Mutations in a minibinder against a four-helix bundle protein

The target was a four-helix bundle protein, possibly one domain of a longer chain, with this sequence: MKIALTLSRDQAEVLARATFIGQPLFNNREQRVLYSIMREVTIKATRFYMGFATQKQRRFWLKLYEADMLEKFLGYILTMEHYGQYERQTLLQITYAINEQLA

Its binding site was a mostly helical surface on which nonpolar side chains lay among arginines. The starting design was a 65-residue minibinder: NPLLYGVLKMFGEDDNLEEMRKFLDSVNVANLSPSDRKIYAKAKKMLSDGASPKEIYDYANRAIQ

In silico complex, binder last:
Amino acid sequence: MKIALTLSRDQAEVLARATFIGQPLFNNREQRVLYSIMREVTIKATRFYMGFATQKQRRFWLKLYEADMLEKFLGYILTMEHYGQYERQTLLQITYAINEQLA
Amino acid sequence: NPLLYGVLKMFGEDDNLEEMRKFLDSVNVANLSPSDRKIYAKAKKMLSDGASPKEIYDYANRAIQ
């Protein structure tokens, strides 16, 4: 099963920057798994953004486990990070779109 | 931190030539800042000249100073 997010270039940039993570804060099994999956999501999101041409919107495709992990990660960082109004709305919209497709 | 540098770091640390090449080939330079375009152009040339992913990352790290 795959899910699709329809994103503009600016929304893709927000996603790519928000998911761009370093090493996990904690060296436990759950954090290692989370960051391993998010590393793949970060690469996909960054490539998706940087590969935009003249389209107004493009579909960003995620495997089931990638979408589930991204939803959890975005929920976490939305409580931990300060975002401007546009960025916050973009990340919330992505979270809702994932949840709607996975529910 | 700039997104281009971050991806070059990830593939450089993993010494992952094929993934670095695929990523750089997918980039539309119109989406890059002028400074990132310089890093991109040099990274592409270094790759073409047979530089390792680590060497390309080391360059990118120096270039963002």
């Amino acid at each position: 099963m795959k899910i699709a997010l329809t994103l503009s270039r600016d929304q893709a940039e927000v996603l790519a920057r928000a998911t761009f993570i370093g090493q996990p804060l904690f060296n436990n099994r759950e954090q290692r798994v989370l960051y391993s999956i998010m590393r793949e999501v970060t690469i996909k999101a960054t490539r998706f953004y940087m590969g935009f041409a003249t389209q107004k919107q493009r579909r960003f495709w995620l495997k089931l486990y990638e979408a589930d992990m991204l939803e959890k990660f975005l929920g976490y960082i939305l409580t931990m990070e300060h975002y401007g109004q546009y960025e916050r709305q973009t990340l919330l919209q992505i979270t809702y779109a994932i949840n709607e497709q996975l529910a | 931190n700039p997104l281009l540098y971050g991806v070059l770091k990830m593939f450089g640390e993993d010494d992952n030539l094929e993934e670095m090449r695929k990523f750089l080939d997918s980039v539309n330079v119109a989406n890059l800042s002028p400074s990132d375009r310089k890093i991109y152009a040099k990274a592409k040339k270094m790759l073409s000249d047979g530089a390792s992913p680590k060497e390309i990352y080391d360059y990118a790290n120096r270039a963002i100073q």

In the binder's first helix, Leu3 lay against target Ala16, Arg17, Phe20 and Tyr49, and Met10 against target Phe20, Arg39 and Ile43. Binder Val7 and Phe11 met target Thr46 and Ile43, respectively. From the binder's second helix, Phe23 reached target Thr46, Arg47 and Met50, and the following loop hydrogen-bonded to the target backbone. Salt bridges joined binder Asp14 to target Arg39 and binder Glu19 to target Arg47. All structures were predicted, and each outcome came from comparing computed interfaces rather than from measurement.

The first candidate combined R21K and L47A, and its predicted affinity decreased. Neither binder position made a consistent contact with the target before or after mutation. Contacts shifted elsewhere, around target Tyr49 and Met50, but did not clearly explain the decline.

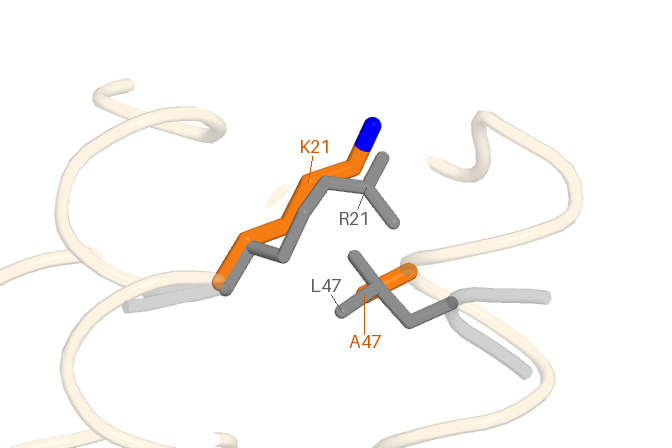
Binder mutations R21K and L47A, with no target residue near enough to draw; close-ups show old side chains in gray, new ones in orange and target residues in blue. Each close-up shows one of several predicted models, with close polar atoms joined by dashes; some don't hold up in repeat predictions, and the text doesn't count them.

L4F left predicted binding essentially unchanged. Binder Leu4 had only grazed target Met50, whereas phenylalanine rested against it. However, binder Val27 and Leu32 lost contact with the same methionine, so gains and losses may have cancelled. The starting design was retained.

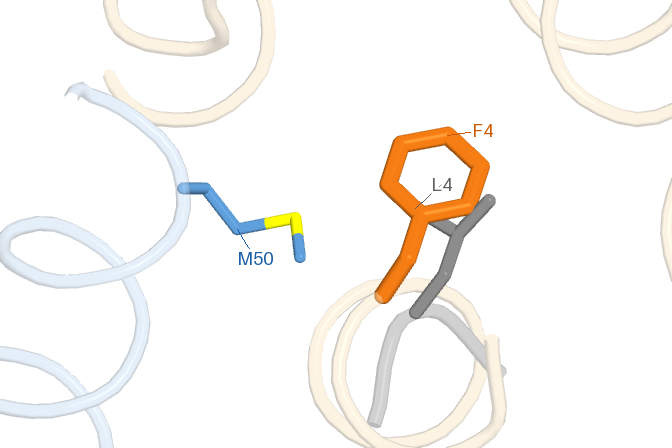
Binder mutation L4F beside target Met50.

With L3W and M10Q together, predicted binding was greatly reduced, and the binder could not be placed reliably on the target. Both original residues had touched target Phe20 and nearby side chains. Tryptophan may have been too bulky, or glutamine too polar, but the two effects could not be separated.

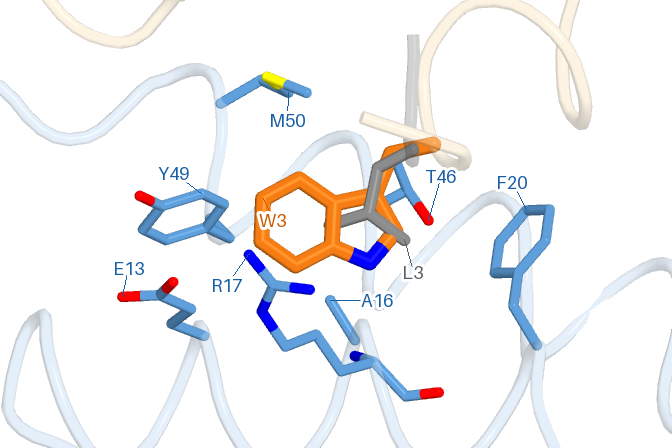
Binder mutation L3W with target residues including Ala16, Arg17, Phe20 and Tyr49.

N31L lowered predicted affinity. In the binder's loop, Asn31 had hydrogen-bonded to target Arg9 and to the backbone of target Tyr49, Met50 and Phe52. Leucine lay against much the same patch, but its side chain cannot form hydrogen bonds, which probably accounted for the loss.

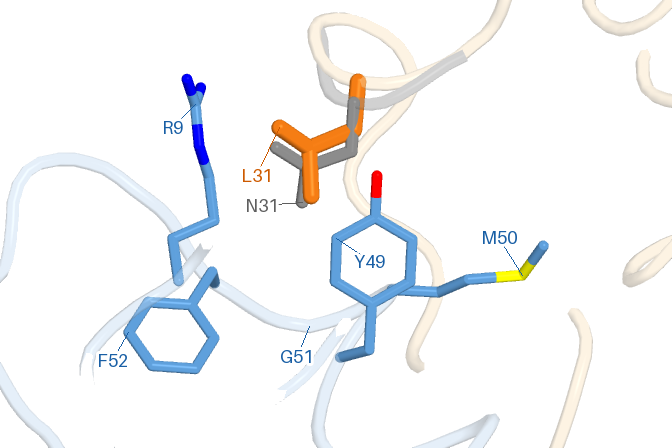
Binder mutation N31L with target Arg9 and Tyr49 to Phe52.

Pairing D14E with N31S reduced predicted binding. Binder Glu14 preserved the salt bridge to target Arg39. Binder Ser31 bonded to target Arg9 and Met50 but no longer to the backbone of Tyr49 or Phe52, and the salt bridge from binder Glu19 to target Arg47 also disappeared. Serine may have been too short to replace asparagine, although D14E could have contributed.

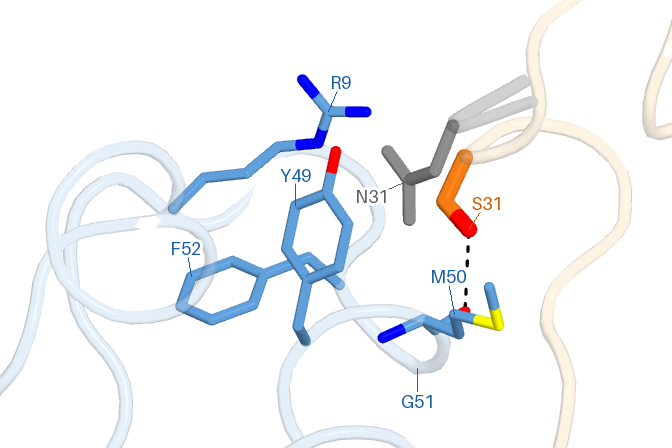
Binder mutation N31S with target Arg9 and Tyr49 to Phe52.

For the candidate carrying F23V and N31Y, predicted affinity fell sharply, and no dependable binding arrangement emerged. Valine removed the ring that had lain across target Thr46, Arg47 and Met50, while tyrosine replaced the binder loop's compact amide with a large aromatic group. Either change could have disrupted the interface.

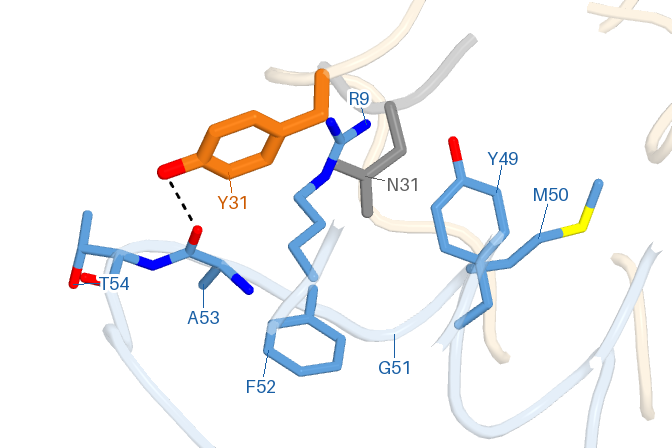
Binder mutation N31Y with target Arg9 and Tyr49 to Thr54.

S26A increased predicted affinity. At this position in the binder's second helix, serine and alanine both touched target Arg47. Elsewhere, binder Glu13 gained a salt bridge to target Arg39, and binder Glu19 lost its bridge to target Arg47. Alanine favors helices and may have better suited the nonpolar stem of the arginine, though the contacts alone did not establish a cause. This candidate became the best design so far, and S26A was carried forward.

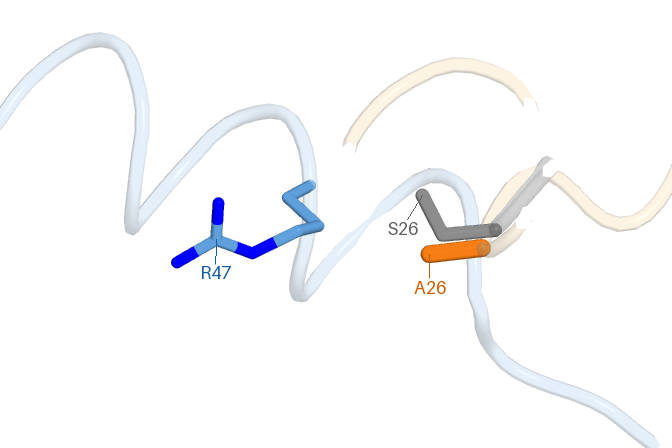
Binder mutation S26A beside target Arg47.

Adding F11Y and F23E to that design was expected to hurt binding severely. The binder's position on the target became uncertain. Glutamate put a charge where binder Phe23 had offered a broad nonpolar face, and the nearby target Arg47 apparently could not compensate. The hydroxyl added by F11Y next to target Ile43 may also have been unfavorable.

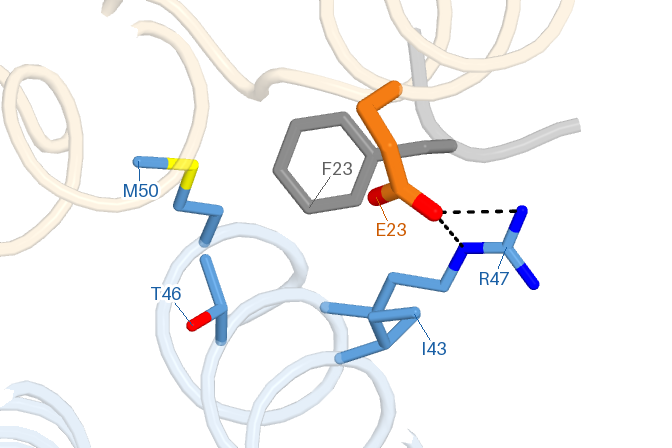
Binder mutation F23E with target Ile43, Thr46, Arg47 and Met50.

N1S with F23V produced a large decrease in predicted affinity. Binder Val23 still touched target Arg47 but no longer reached Thr46 or Met50, and binder Ser1 lacked the backbone hydrogen bond that Asn1 had made to target Arg17. The smaller footprint suggested that valine could not fill the space left by the ring, although its effect was not isolated.

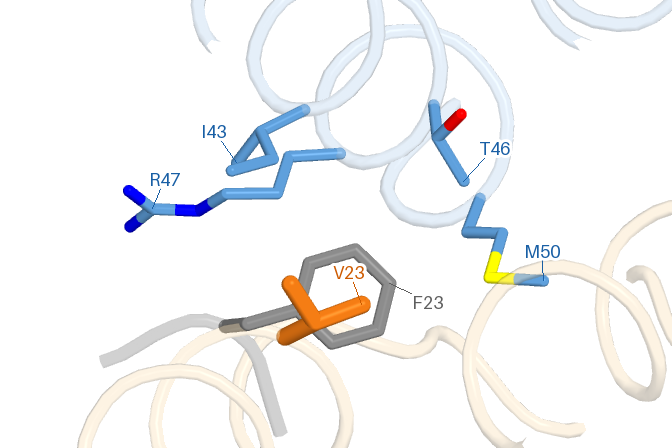
Binder mutation F23V with target Ile43, Thr46, Arg47 and Met50.

L3Q and F23D, made together, strongly reduced predicted binding and left no trustworthy model of the complex. Polar groups replaced both the leucine against target Ala16, Arg17 and Tyr49 and the phenylalanine against target Thr46, Arg47 and Met50. Lost hydrophobic contact at either site, or both, was a plausible cause.

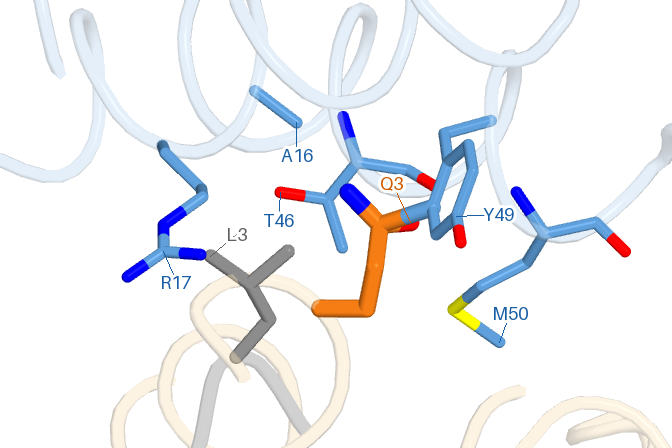
Binder mutation L3Q with target Ala16, Arg17, Thr46, Tyr49 and Met50.

With E13W, predicted affinity dropped steeply. Glu13, in the binder's first helix, had formed a salt bridge with target Arg39, whereas tryptophan lay against target Gln23 instead. A bulky aromatic group may have been poorly accommodated in these polar surroundings. The design with S26A alone remained the best so far.

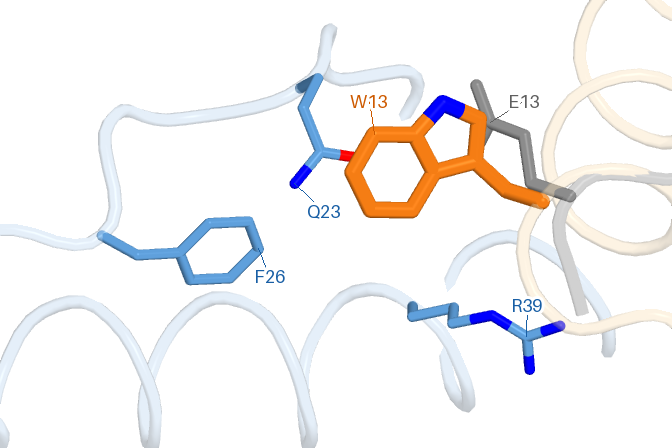
Binder mutation E13W with target Gln23, Phe26 and Arg39.

The combination of L4F and F11I improved predicted binding. Binder Phe4 settled against target Met50, which leucine had only brushed, and binder Ile11 kept the contact with target Ile43. Binder Val7 and Glu19 now also reached that isoleucine, and Glu19 regained its salt bridge to target Arg47. The smaller residue at position 11 may have let its neighbors approach more closely. L4F alone had been neutral in the starting design, but F11I was not tested alone, so the gain belonged to the pair. Both joined S26A in the best design so far.

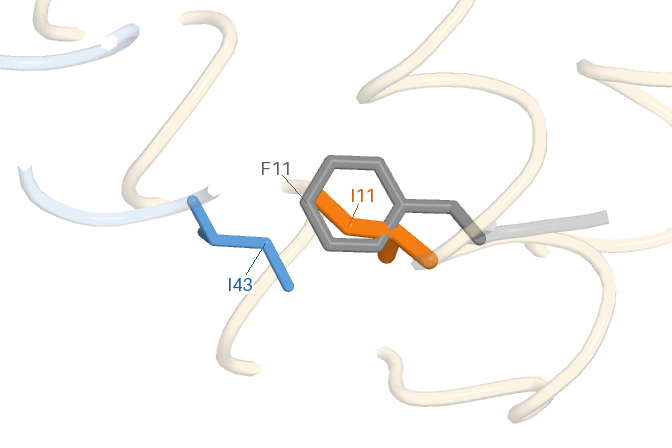
Binder mutation F11I beside target Ile43.

A26L greatly decreased predicted affinity. Leucine touched target Arg47, as alanine and serine had, so the contacts did not explain the difference. The three residues together suggested that this binder position had room for only a small side chain.

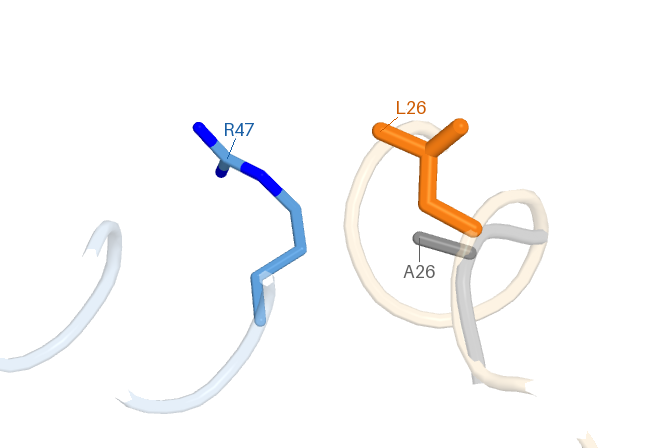
Binder mutation A26L beside target Arg47.

V7T was expected neither to help nor to hurt appreciably. Threonine, similar to valine in shape but more polar, kept this first-helix position against target Thr46 while losing contact with target Ile43. That contact appeared to be dispensable, but with no gain, valine was kept.

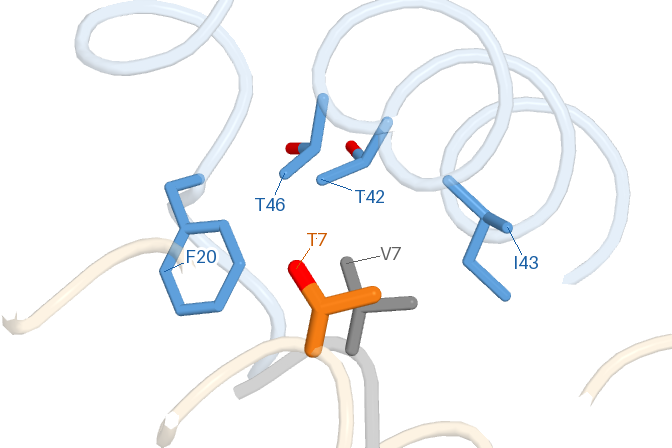
Binder mutation V7T with target Phe20, Thr42, Ile43 and Thr46.

After G6M, predicted affinity stayed about the same. Gly6, in the binder's first helix, had scarcely reached target Phe20, whereas methionine lay against it. The added nonpolar contact brought no evident benefit, and the mutation was not adopted.

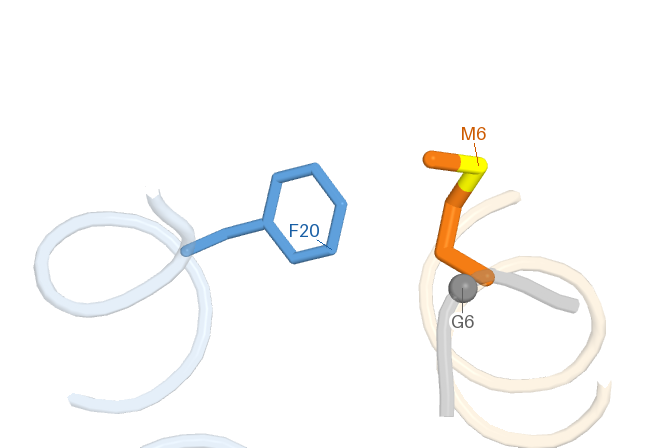
Binder mutation G6M beside target Phe20.

E13D made little difference to predicted binding and was not carried forward. The shorter aspartate lost the salt bridge to target Arg39 and had no other lasting contact with the target. That bridge therefore seemed to matter little, which implied that E13W had hurt through added bulk or loss of negative charge rather than through the broken bridge itself.

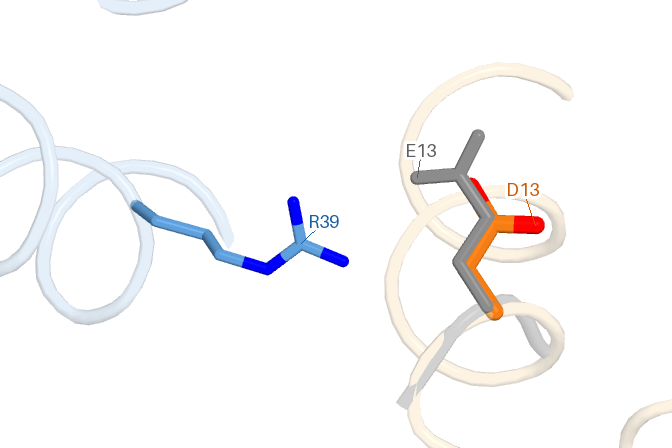
Binder mutation E13D beside target Arg39.

The best design overall carried L4F, F11I and S26A. Its interface was modelled with confidence, and its predicted binding was much improved over the start. Its sequence was: NPLFYGVLKMIGEDDNLEEMRKFLDAVNVANLSPSDRKIYAKAKKMLSDGASPKEIYDYANRAIQ

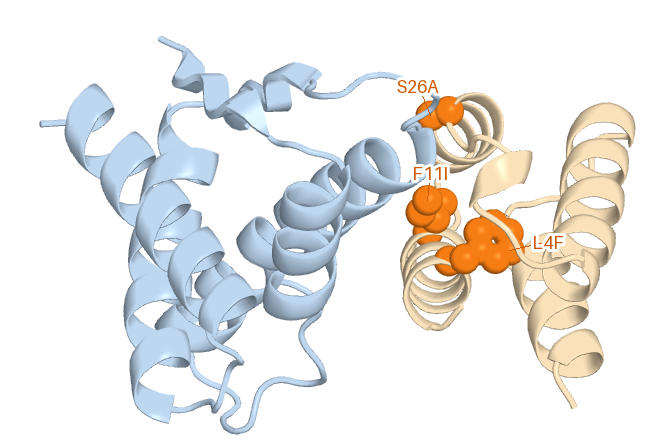
The final complex, with the target in pale blue, the binder in pale orange and the side chains changed by L4F, F11I and S26A as orange spheres.

Overall, the predictions favored a nonpolar binder face with polar contacts alongside it. On the binder's first helix, Leu3 and Met10 covered the region around target Phe20, Phe4 met target Met50, and Val7 and Ile11 met target Ile43. On the second helix, the preferred arrangement was a large aromatic residue at binder position 23, spanning target Thr46, Arg47 and Met50, with a small alanine at position 26. In the binder's loop, asparagine was favored at position 31, where it joined Asn28 in hydrogen bonding to the target backbone. Acidic residues at binder positions 14 and 19 paired with target Arg39 and Arg47.

The predictions tolerated methionine at binder position 6, threonine at 7 and either acidic residue at 13. They disfavored tryptophan at 13 and leucine at 26 or 31. They also argued against shrinking or charging binder Phe23, or making binder Leu3 bulkier or polar, although that evidence came only from paired mutations.